User: An arginine on one of the target's helices lies beneath both CDR1 and CDR2 of my starting nanobody. The target is a Bacillota protein containing a cation efflux protein cytoplasmic domain.

Target sequence: MDPIITDDEEVNRLKKMTEEIVTNIDQRFTIHDFRIVKGETHTNLIFDVVVPAELDVPATKLIHRIEKAIKAEDPNYYPVITVDKNYVSTCINETI

Starting nanobody: EVQLVESGGGLVEAGGSLRLSCVASGLIDLILYEAWFRQVPGQEREFVSHINQITKNTYYADSVKGRFTISRDNAKNAMYLQMNELKPDDTAVYYCAALDLLSIRRRGGLAFDFWGQGTQVTVSS

This is the structural model for those sequences.
Amino acid sequence: MDPIITDDEEVNRLKKMTEEIVTNIDQRFTIHDFRIVKGETHTNLIFDVVVPAELDVPATKLIHRIEKAIKAEDPNYYPVITVDKNYVSTCINETI
Amino acid sequence: EVQLVESGGGLVEAGGSLRLSCVASGLIDLILYEAWFRQVPGQEREFVSHINQITKNTYYADSVKGRFTISRDNAKNAMYLQMNELKPDDTAVYYCAALDLLSIRRRGGLAFDFWGQGTQVTVSS
């Protein structure tokens, strides 16, 4: 196994951890564009959370809950979160 | 650490209404679900209703659907249970409960970790 595979394993582990945190809030929530930036003592977890457009979810409250949950796993994790709305289901009914 | 304090219980005639309150304090930043349970002495604690703080989704036991409404006031950090059309069978100690996001991840499911002291509701016939 080379070092690139080992880094991919860590990214996949952290992505899975983050997906579990997010889906525990609501099973319809997903993440995408997940990546990490590792420093000497800190690891940034950078990702978007996609929520259904029909839910009136306050983005700031959602971000705060996810940040606190990630920090509780390891205080060296520094999440950088963007909340996006999924409008696709609202717009694709023309095909039936 | 989360502390929960219930209030609003009392004696009411059948067909009447009561509103229960639950105020949460402490390390509340990760609370995801808040719920009401009730218990008659000598019986198992019964689920009544819960609310998801993020999505505002609500769920009710069949025995209370259409009569009870759970709600939340974020400014006061308070949860409410509006109980209408009360029946003698609703007589119980009512508990508020809370479950944080970490406990869901650690254990799976909705096994609530934080509980209030309970408030008595008595419905006379």

What surrounds that arginine?

Reply: It is R65, flanked by target K61, H64 and K68 and near nonpolar I25, L62 and A69. CDR3 reaches toward the target's acidic E20 and E73. Nanobody numbering is sequential. Every structure here is predicted, and every outcome is computed from those structures rather than measured.

User: The first step is L30D in CDR1, where leucine rests on target K68 and A69. What happens?

Reply: Predicted affinity is about unchanged, so the start remains the incumbent, the best design so far. D30 forms a salt bridge with K68 but leaves A69, perhaps trading nonpolar contact evenly for charge pairing.

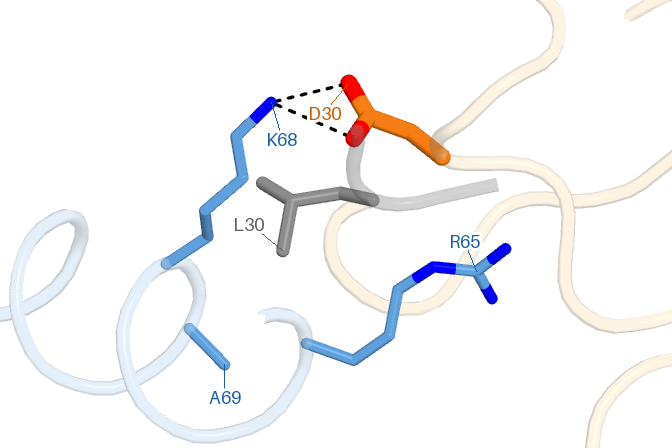
L30D beside target R65, K68 and A69, with the old side chain gray, the new one orange and target residues blue. Each close-up shows one of several predicted models, with close polar atoms joined by dashes; the text goes by what most predictions agree on, which may be fewer bonds.

User: Binder D29 touches target H64 and K68 and makes a backbone hydrogen bond to R65. What about D29Y?

Reply: It ranks lower, and the complex cannot be modelled reliably. A bulky neutral ring may suit this basic patch less than a small acid.

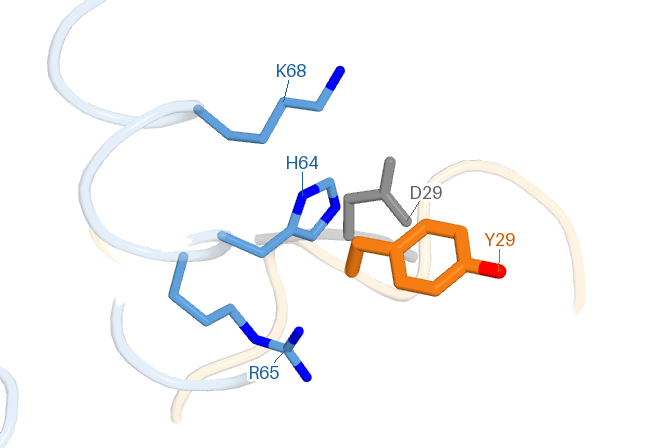
D29Y overlaid on the earlier pose, near target H64, R65 and K68.

User: In CDR3, L101 contacts target N24, I25 and A69, while R105 touches M17 and forms salt bridges with E20 and E73. How do L101D and R105A fare together?

Reply: Predicted affinity decreases, with no dependable binding geometry. Placing charge on a largely nonpolar patch and removing the glutamates' partner could each hurt, but this step cannot separate them.

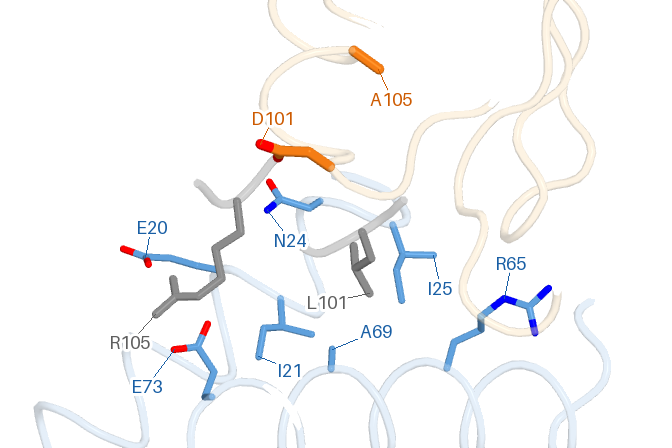
L101D and R105A overlaid on the earlier pose, near target E20, I25, A69 and E73.

User: N52 in CDR2 hydrogen-bonds to the backbone of target I25. And N52I?

Reply: The variant ranks lower and its placement is uncertain. Isoleucine's side chain cannot make that bond, a likely cost.

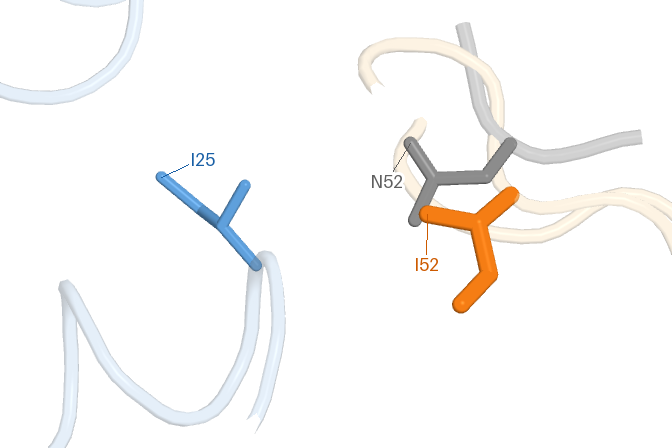
N52I beside target I25.

User: Binder I31 makes a backbone hydrogen bond to target R65. What does I31E do?

Reply: It decreases predicted affinity, leaving no trustworthy pose. An acid near arginine sounds attractive, but the original bond uses the backbone, and the side chain may need to stay nonpolar.

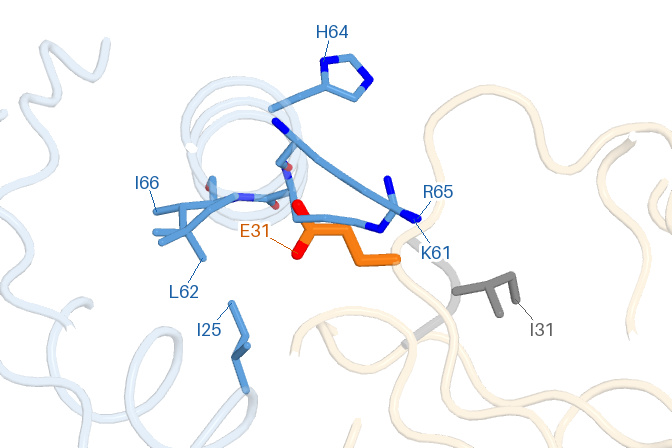
I31E overlaid on the earlier pose, near target I25, L62 and R65.

User: Binder I28 only grazes target R65. What follows from I28T?

Reply: The ranking holds about level, and the incumbent stays. T28 has no consistent target contact, and binder Q53 loses its hydrogen bonds to target K61 and R65, suggesting that neither position is critical.

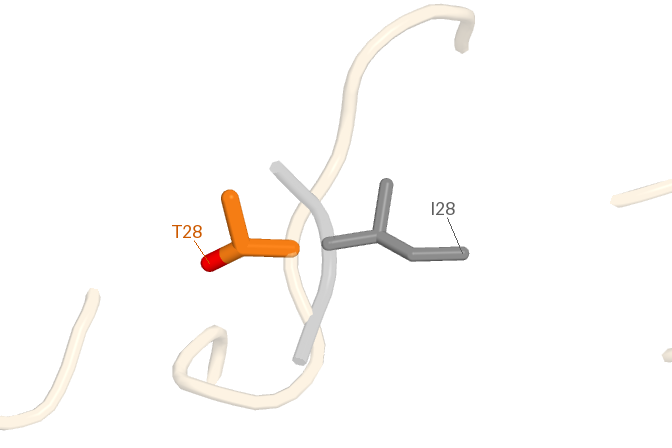
I28T, with no target residue close enough to draw.

User: Binder L101 lies on target N24, I25 and A69, and binder I104 on N24. How about L101Y with I104T?

Reply: The pair ranks lower, without a reliable docking arrangement. Tyrosine may crowd the helices, or threonine may cover N24 too thinly; either could be responsible.

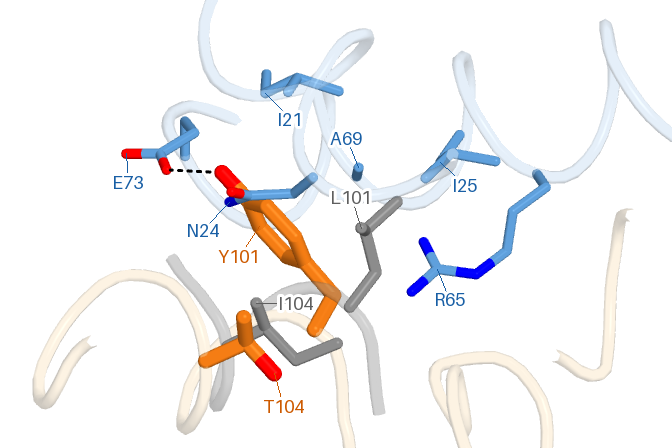
L101Y and I104T near target N24, I25 and A69.

User: Binder I54 nestles among target I25, K61, L62 and R65. What comes of I54W?

Reply: Predicted affinity decreases, and no convincing complex emerges. This pocket of aliphatic side chains and lysine and arginine stems is probably too tight for an indole.

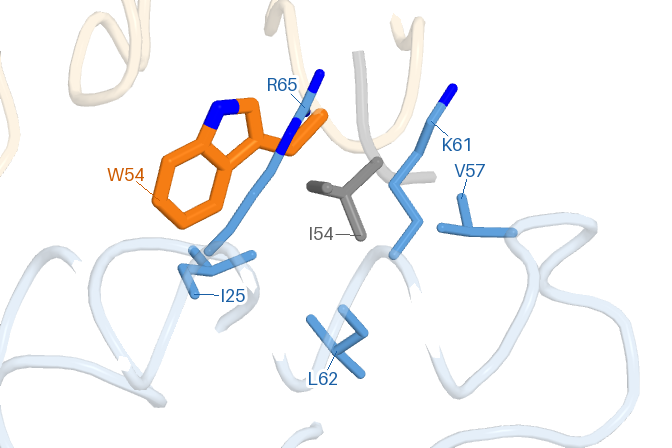
I54W among target I25, K61, L62 and R65.

User: Back at binder L30, against target K68 and A69, what about L30W?

Reply: That ranks lower, with the pose in doubt. Since aspartate is tolerated, the likelier problem is fitting a broad, rigid ring against the helix.

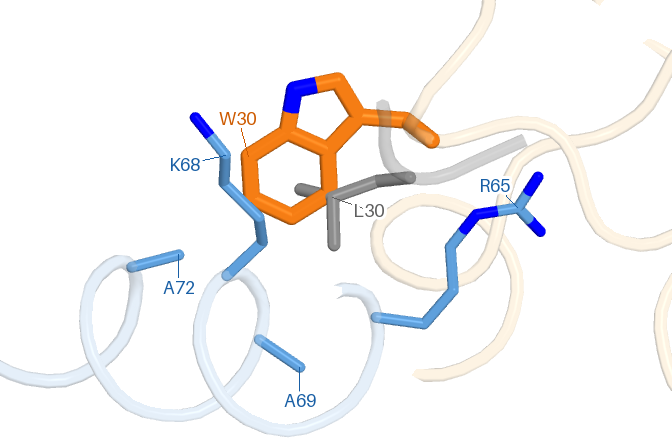
L30W near target R65, K68, A69 and A72.

User: Binder R105 touches target M17 and pairs with E20 and E73. What does R105Q do alone?

Reply: Predicted affinity decreases, and the binding mode is unresolved. Glutamine is polar but shorter and neutral, so arginine's charge and reach seem to matter, consistent with the step containing R105A.

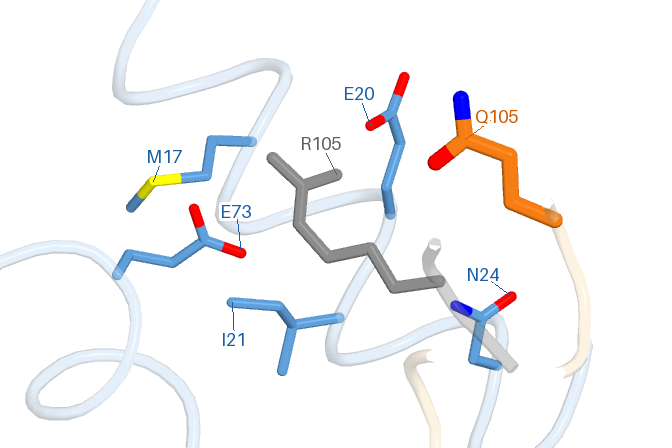
R105Q overlaid on the earlier pose, near target M17, E20 and E73.

User: Binder D29 touches target H64 and K68, and both it and I31 make backbone hydrogen bonds to R65. What if D29N and I31W are combined?

Reply: Together they rank lower and yield no credible placement. The lost negative charge, the added bulk or both may be to blame.

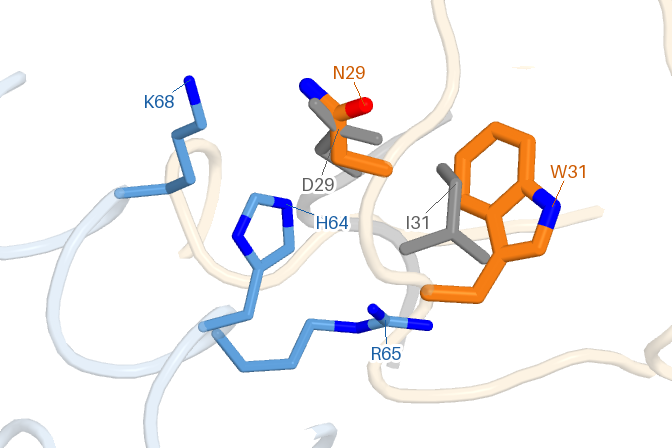
D29N and I31W overlaid on the earlier pose, near target H64, R65 and K68.

User: How does L30M compare with the leucine lying on target K68 and A69?

Reply: Predicted affinity increases greatly, making this the new incumbent. M30 lies against R65 and K68, while binder L101 gains contact with R65 and binder R105 with target I21. Flexible, unbranched methionine plausibly follows the long stems of the basic residues better than leucine, aspartate or tryptophan can.

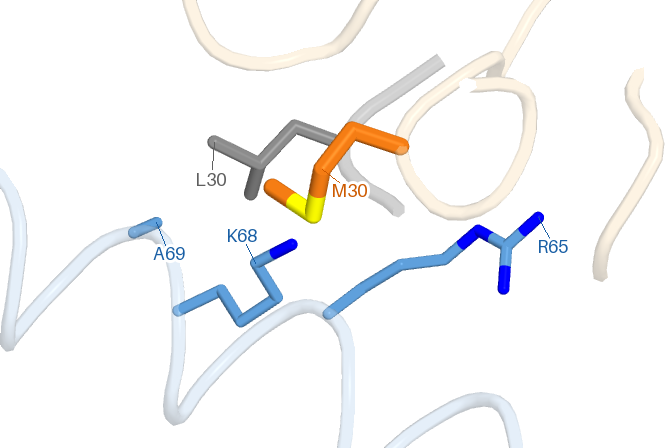
L30M beside target R65, K68 and A69.

User: In that design, binder Y33 brushes target I25, and binder T55 sits on target D26, F29 and L55. What about Y33G with T55D?

Reply: The design ranks far lower and cannot be positioned with confidence. Aspartate may repel D26, and glycine may loosen CDR1, but their effects are not separated.

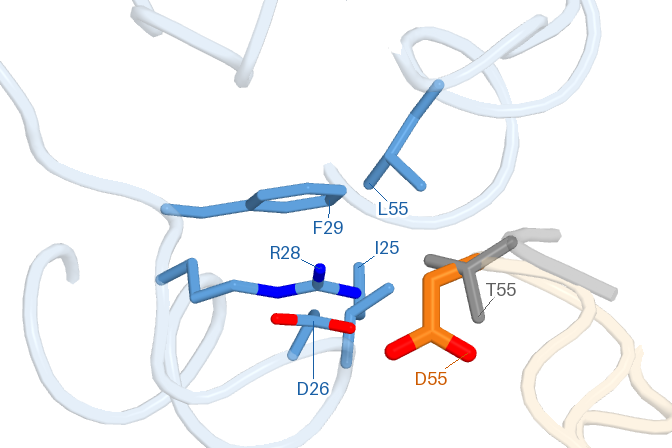
T55D overlaid on the earlier pose, near target D26, R28, F29 and L55.

User: Binder Q53 hydrogen-bonds to target R65, and binder I104 touches target N24. What do Q53I and I104L give?

Reply: Predicted affinity increases, and both mutations join M30 in the incumbent. I53 only skims R65, while L104 stays on N24. Binder R105 gains a hydrogen bond to N24 and loses its salt bridge with target E20. These exchanges do not clearly explain the gain, and neither mutation can be credited alone.

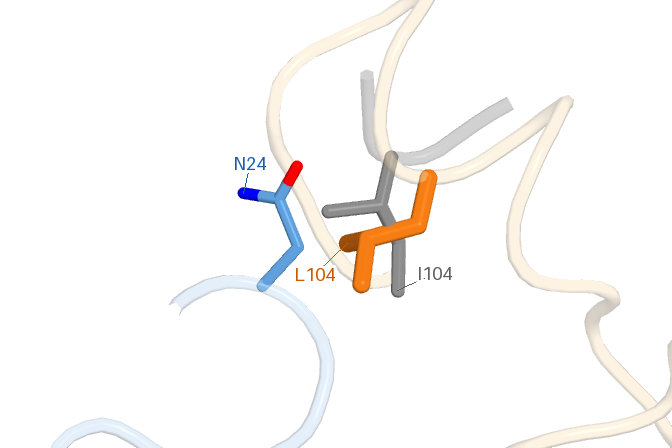
I104L beside target N24.

User: Returning to binder N52 and its hydrogen bond to the target's I25 backbone, how does N52Q fare?

Reply: It ranks lower than the incumbent. Q52 keeps the bond, and binder I54 even gains contact with target F29, so the contacts do not explain the loss. The longer amide may fit less comfortably.

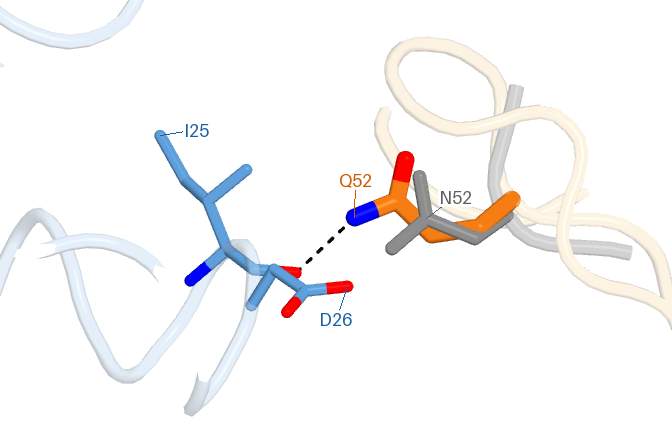
N52Q beside target I25 and D26.

User: And I31L, at the binder position whose backbone bonds to target R65?

Reply: This ranks higher, so L31 is carried into the incumbent. The backbone bond persists and no new contact accounts for the gain. Moving the branch point may help CDR1 settle while keeping the nonpolar character that glutamate lacks.

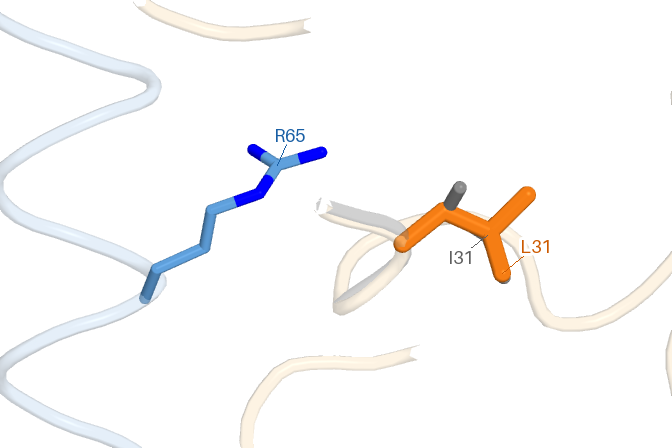
I31L beside target R65.

User: A111 in CDR3 has no lasting contact with the target. What is the effect of A111T?

Reply: Predicted affinity stays roughly the same, and the incumbent keeps alanine. Threonine does not engage the target either, which probably explains the indifference.

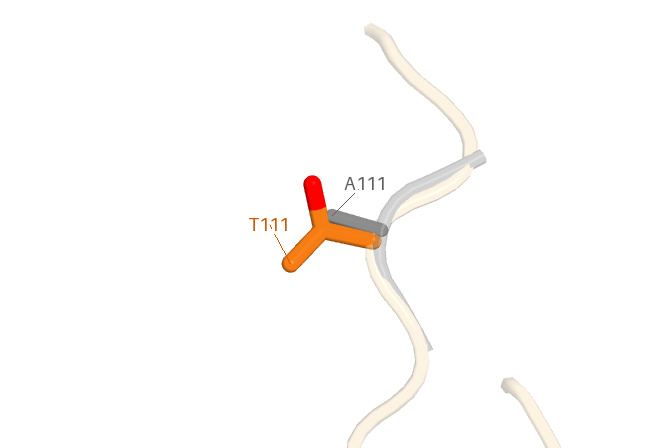
A111T, with no target residue near enough to show.

User: What about N52M, replacing the binder asparagine that bonds to the backbone of target I25?

Reply: Predicted affinity decreases sharply, and no reliable pose is found. Methionine is longer and lacks the amide. Alongside the isoleucine and glutamine results, this suggests the position needs both hydrogen bonding and asparagine's short reach.

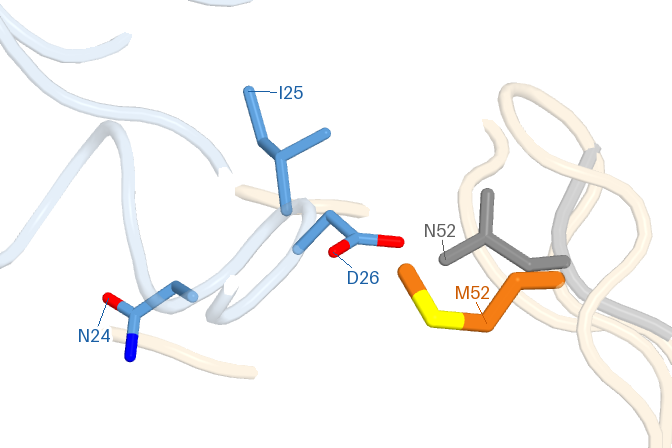
N52M near target N24, I25 and D26.

User: Which design comes out best overall?

Reply: The one carrying L30M, I31L, Q53I and I104L. It ranks far higher than the start, and its interface is predicted with confidence.

Final nanobody: EVQLVESGGGLVEAGGSLRLSCVASGLIDMLLYEAWFRQVPGQEREFVSHINIITKNTYYADSVKGRFTISRDNAKNAMYLQMNELKPDDTAVYYCAALDLLSLRRRGGLAFDFWGQGTQVTVSS

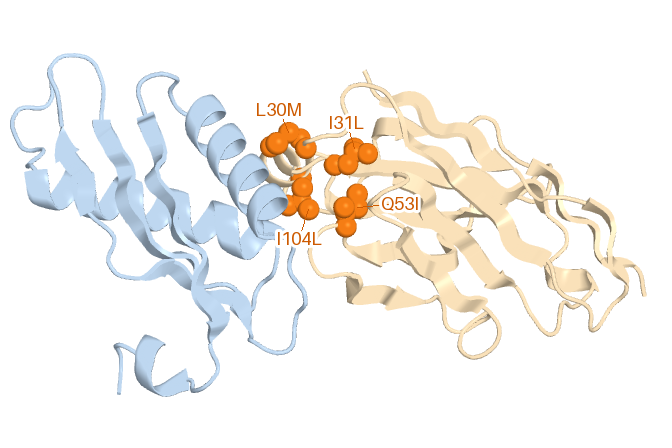
The final complex, with the target pale blue, the binder pale orange and side chains that differ from the start as orange spheres.

User: What does this target want from a binder?

Reply: The predictions favor surrounding target R65 with backbone hydrogen bonds from binder positions 29 and 31 and nonpolar contacts from M30, I54 and L101. In CDR1, they favor a small acid at 29, which in the final model bonds to target H64 and K68, flexible methionine at 30 and leucine at 31.

Around target I25, they favor binder N52 for the backbone hydrogen bond, with aliphatic L32 and I54 alongside. Binder T55 and N57 meet the target loop at D26. In CDR3, leucines at 101, 102 and 104 cover target I25, A69, A72 and N24, while R105 supplies a long positive side chain for target E73.

The predictions argue against large aromatics at binder positions 29, 30 and 54, glutamate at 31, a longer or nonpolar residue at 52, and neutralizing R105. Acids at 55 and 101 are suspect, though they appear only in paired mutations. Positions 28 and 111 tolerate threonine but show no predicted benefit from it.